# Nanobody substitutions against a folate-pathway pyrophosphokinase

The target is 2-amino-4-hydroxy-6-hydroxymethyldihydropteridine pyrophosphokinase from Gammaproteobacteria.

Target sequence: MTRVYVGIGSNLRPEQNLQLAIRELAARYHQLDVSPVYRNPAVGFDGDDFLNMVAAFDCEQTPEQLLESFEQIHDLASRVRGGDRLVSRTLDIDLLLYGDRIQDKPPLPREDVLDYLFVLKPLAELAPNLRHPLTGMTMAEHLAAKQCAEHRLDRVELGFALS

Starting nanobody, numbered sequentially along the chain: QVQLVESGGGSVQAGGSLRLSCAASGSISSFFAMAWFRQAPGKGREGVAVIGSSTEYADAVKGRFTISQDNAKNTLYLQMNSLKPEDTAMYYCAAGKKGPSLRFPKNIMVYAYWGQGTQVTVSS

All structures and outcomes here come from computational predictions of the interface, not from measurements.

## CDR3 and the target's charged residues

What do A58G, G99R and L102F do together? The binder's A58, in CDR2, rests on target G44. In CDR3, G99 has no steady partner and L102 grazes target D92.

The variant ranks better and is carried forward. G58 only brushes the target, but R99 forms salt bridges with target E111, D112 and D115, and F102 packs against target R89. Charge pairing plausibly helps, though no substitution is tested alone.

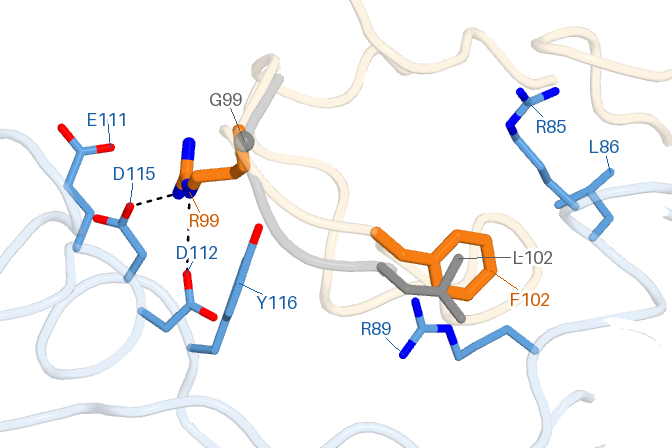
L102F and G99R near target R89, E111, D112 and D115, with old side chains gray, new ones orange and target residues blue. Here and below, any dashes link polar atoms that lie close in one sampled model; a bond that most other predictions lack is treated as absent in the text.

How does the new design take D59T, F104R and N107L? Binder D59 shares a backbone hydrogen bond with target G44, and F104 lies against target G9, S10, N11, F50 and D92. Binder N107 hydrogen-bonds to target N40 and touches F50.

It ranks far worse, with no reliable binding pose. Losing the aromatic ring or the amide could each be responsible.

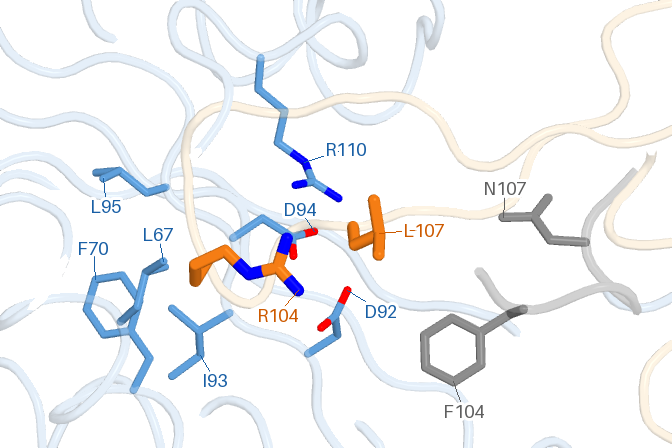
F104R and N107L overlaid on the earlier pose, near target D92, D94 and R110.

What follows from S101R with K106Y? In CDR3, S101 hydrogen-bonds to target R110, while K106 leans on target F45.

Predicted binding is greatly reduced, and no placement is trustworthy. Arginine may be too bulky or too positive beside target R110, but the tyrosine could also be at fault.

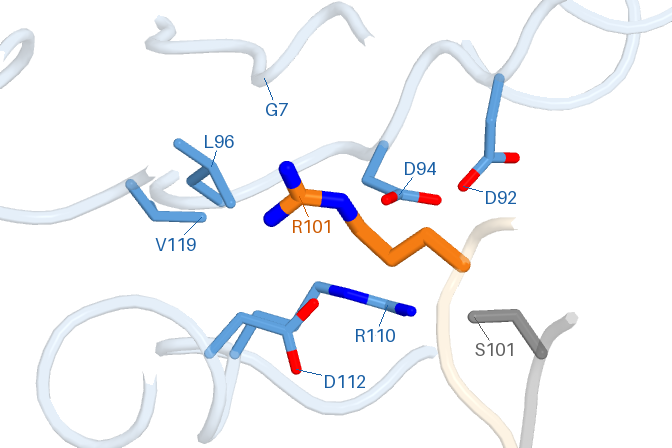
S101R overlaid on the earlier pose, near target D92, D94, R110 and D112.

## Around target F45 and Y116

Binder V50, in CDR2, sits against target F45. What does V50W do?

This single substitution ranks far worse and leaves the pose uncertain. Tryptophan probably needs more room than this small hydrophobic contact offers.

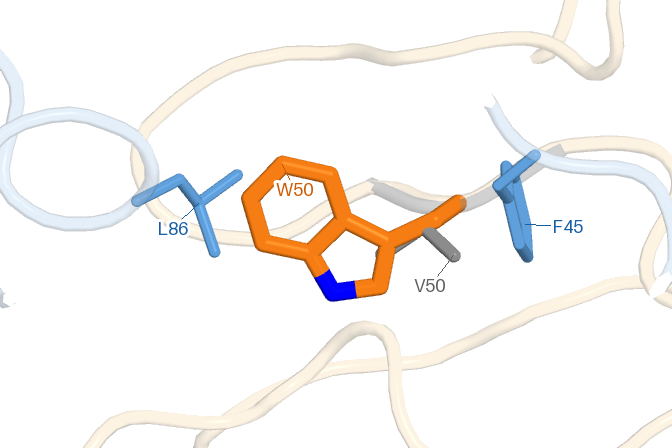
V50W overlaid on the earlier pose, near target F45 and L86.

How do R103N and K106L fare? Binder R103 pairs with target D112 and both packs and hydrogen-bonds with Y116, though it is near the like-charged R110. Binder K106 touches target F45.

The modelled interface deteriorates sharply, with no dependable pose. Removing positive charges likely suits this acidic surface poorly, although the substitutions cannot be judged separately.

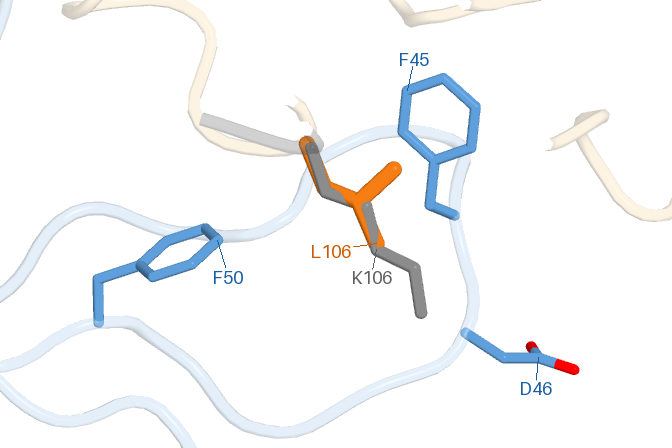
K106L beside target F45, D46 and F50.

What happens with D59Y and A112H? Binder D59 holds its backbone bond to target G44 but sits close to the negative D46. Binder A112, in CDR3, makes no steady contact.

The variant ranks far better and becomes the best design so far. Y59 keeps the backbone bond and packs on target G44 and F45, while H112 meets target D115 and Y116. Binder R103 also gains salt bridges with target D92 and D94. Relieved repulsion and added packing may both contribute.

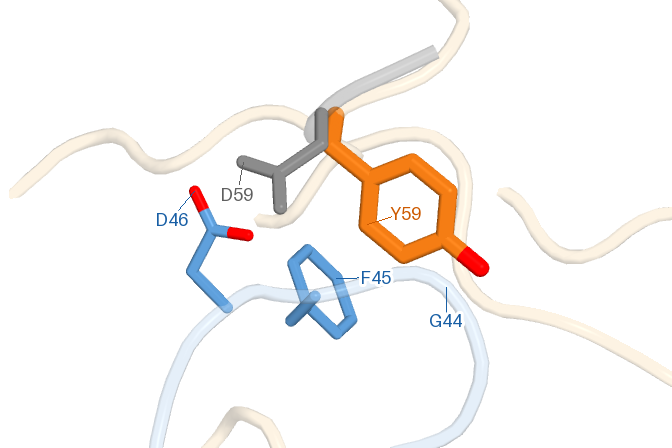
D59Y beside target G44, F45 and D46.

What about V50L, N107F and H112Y? Binder V50 touches target F45, binder N107 contacts target N40 and F50, and binder H112 lies on target D115 and Y116.

Predicted binding falls steeply, and the pose becomes unreliable. Each side chain grows, so crowding is plausible, as is the loss of the asparagine's hydrogen bond.

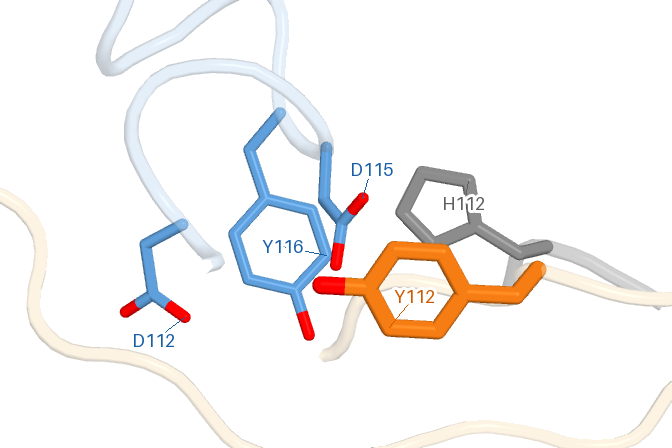
H112Y overlaid on the earlier pose, near target D112, D115 and Y116.

## The middle of CDR3

Binder R103 now forms salt bridges with target D92, D94 and D112 and packs on Y116. What does R103Y change?

The variant ranks worse. Y103 finds no steady partner, and although binder F102 gains contact with target D92, S101 loses a hydrogen bond to target D94. This lone substitution suggests that the aspartate cluster favors a long, positive side chain.

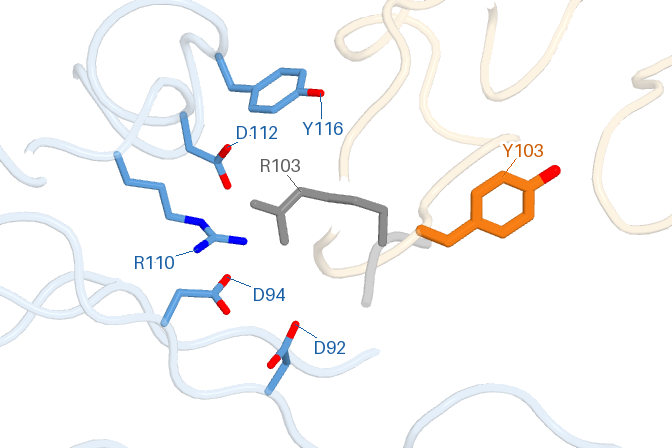
R103Y near target D92, D94, R110, D112 and Y116.

How does Y57K combine with F104L? Binder Y57, in CDR2, only skims target F45, whereas F104 packs against target G9, S10, N11 and F50.

The pair ranks far worse and yields no convincing pose. Leucine may not replace the ring's broad, flat contact, but lysine could be disrupting CDR2 as well.

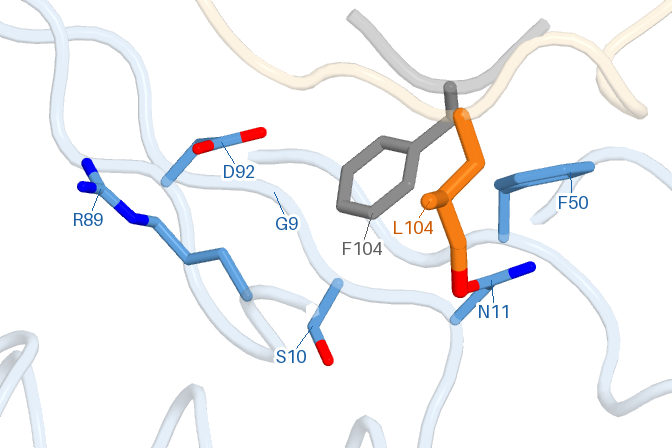
F104L near target G9, S10, N11 and F50.

What results from K97T and R103I? Binder K97, in CDR3, grazes target E111, while R103 engages the aspartate cluster.

Predicted binding is much reduced. T97 has no stable contact, I103 just reaches target D92, and binder R99 loses its bridges to target E111 and D112. New contacts from binder P100 and S101 apparently cannot make up for the lost charge pairing.

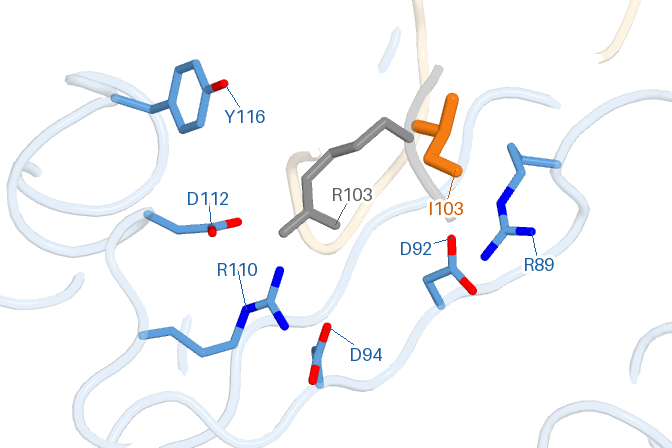
R103I near target D92, D94, D112 and Y116.

What do F102R, F104H and V110S bring? Binder F102 rests on target R89, F104 on target G9, S10, N11 and F50, and V110 on target Y116 and F118.

The modelled interface deteriorates badly. R102 forms a salt bridge with target D94 and hydrogen bonds to G7 and N52, but binder R103 loses its salt bridges. H104 hydrogen-bonds to target N11 and still touches F50, while S110 hardly reaches target Y116. The new arginine may displace its neighbor just as hydrophobic packing shrinks.

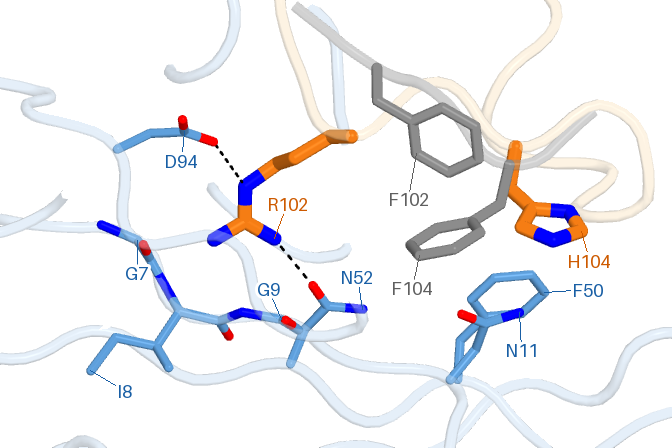
F102R and F104H near target G7, N11, F50, N52 and D94, with the old binder overlaid on the new pose.

## The target's G44 loop and the flanks of CDR3

Binder G58 makes only faint contact with target G44 and F45. How does G58N rank?

It ranks far worse. N58 packs on target G44 and hydrogen-bonds to its backbone, but binder Y59 loses both its backbone bond and its packing. The larger side chain seems to displace a more valuable contact.

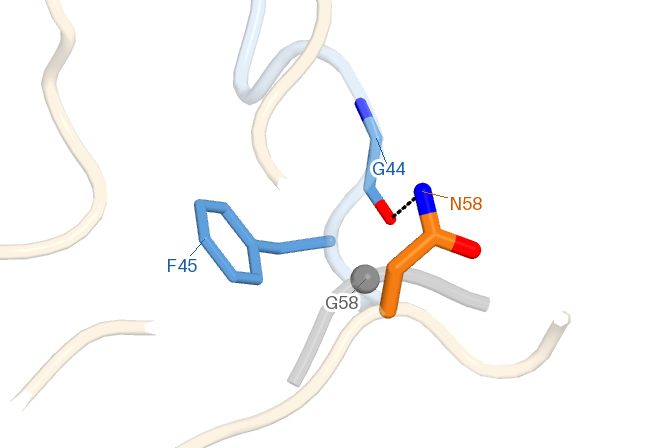
G58N beside target G44 and F45.

What is the effect of S101K with N107R? Binder S101 hydrogen-bonds to target D94 and R110, and binder N107 contacts target N40 and F50.

Predicted binding drops markedly. K101 pairs with target D94 but approaches the positive R89, and R107 hydrogen-bonds to the backbone of target N40 and D48. Meanwhile, binder K62 loses its bridge to target D46, and F102 leaves target R89. The longer side chains probably shift the fit.

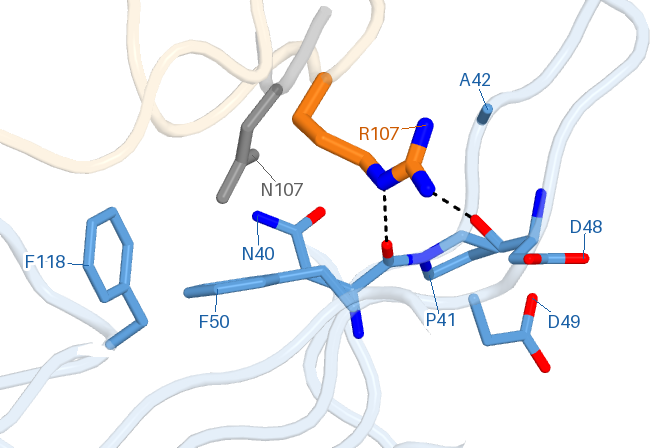
N107R near target N40, P41, A42, D48 and F50.

How do R99L, R103D and F104N fare together? The binder's arginines pair with target D92, D94, E111, D112 and D115, and F104 covers target G9, S10, N11 and F50.

The variant ranks worse. L99 packs on target Y116, D103 hydrogen-bonds to it, and N104 keeps only target F50. Lost salt bridges and packing are likely causes, though the contacts do not explain why the decline is milder than with K97T and R103I.

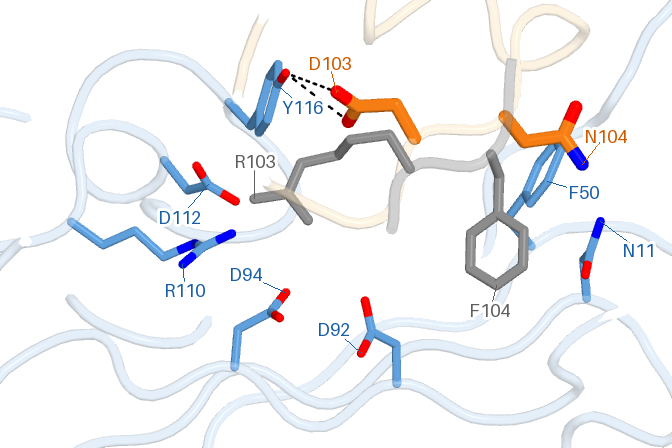
F104N and R103D near target N11, F50, D92, D94 and Y116.

What does S101G do, given that the binder's serine hydrogen-bonds to target D94 and R110?

The modelled interface improves, and the substitution is kept. G101 barely contacts target R110, but binder P100 gains a backbone hydrogen bond to that arginine. Glycine may let the loop settle more favorably, consistent with the poor ranking of variants carrying arginine or lysine here.

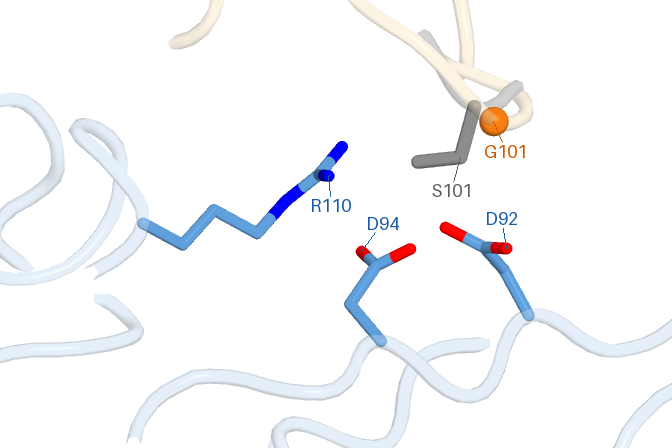
S101G near target D92, D94 and R110.

Binder V110 packs on target Y116 and F118. What comes of V110R?

Predicted binding is reduced. The arginine touches the same rings and gains no salt bridge, so the contacts alone do not explain the decline. A compact nonpolar side chain may simply suit this aromatic patch better.

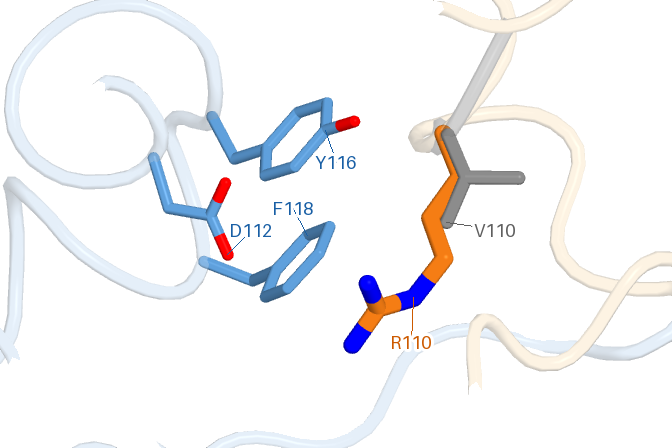
V110R near target D112, Y116 and F118.

## The whole interface

The best design overall carries A58G, D59Y, G99R, S101G, L102F and A112H. It ranks far better than the start, and its interface is predicted with confidence.

Final sequence: QVQLVESGGGSVQAGGSLRLSCAASGSISSFFAMAWFRQAPGKGREGVAVIGSSTEYGYAVKGRFTISQDNAKNTLYLQMNSLKPEDTAMYYCAAGKKRPGFRFPKNIMVYHYWGQGTQVTVSS

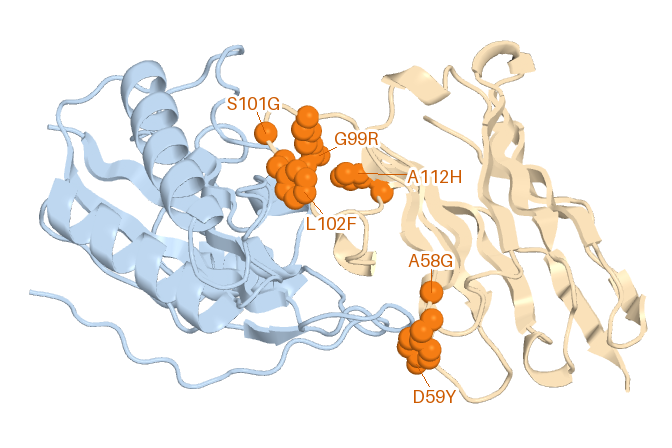
The final complex, with the target pale blue, the binder pale orange and side chains that differ from the start as orange spheres.

The predictions favor arginines at binder positions 99 and 103, facing the target's acidic D92, D94, E111, D112 and D115, with glycine at 101 between them. They favor valine at binder 50 and glycine at 58 beside the target's G44–F45 loop, and valine at 110 against target Y116 and F118.

With less certainty, since these positions change only in combination, they favor binder Y59 on target G44 and F45, F102 on target R89, F104 on target G9–N11 and F50, K106 on target F45, and N107 bonded to target N40. Binder M109, never varied, packs among target L117, F118, H151 and L153.

The predictions disfavor removing the charge at binder 103, enlarging the side chains at 50, 58 or 110, and adding polar contacts that displace established ones.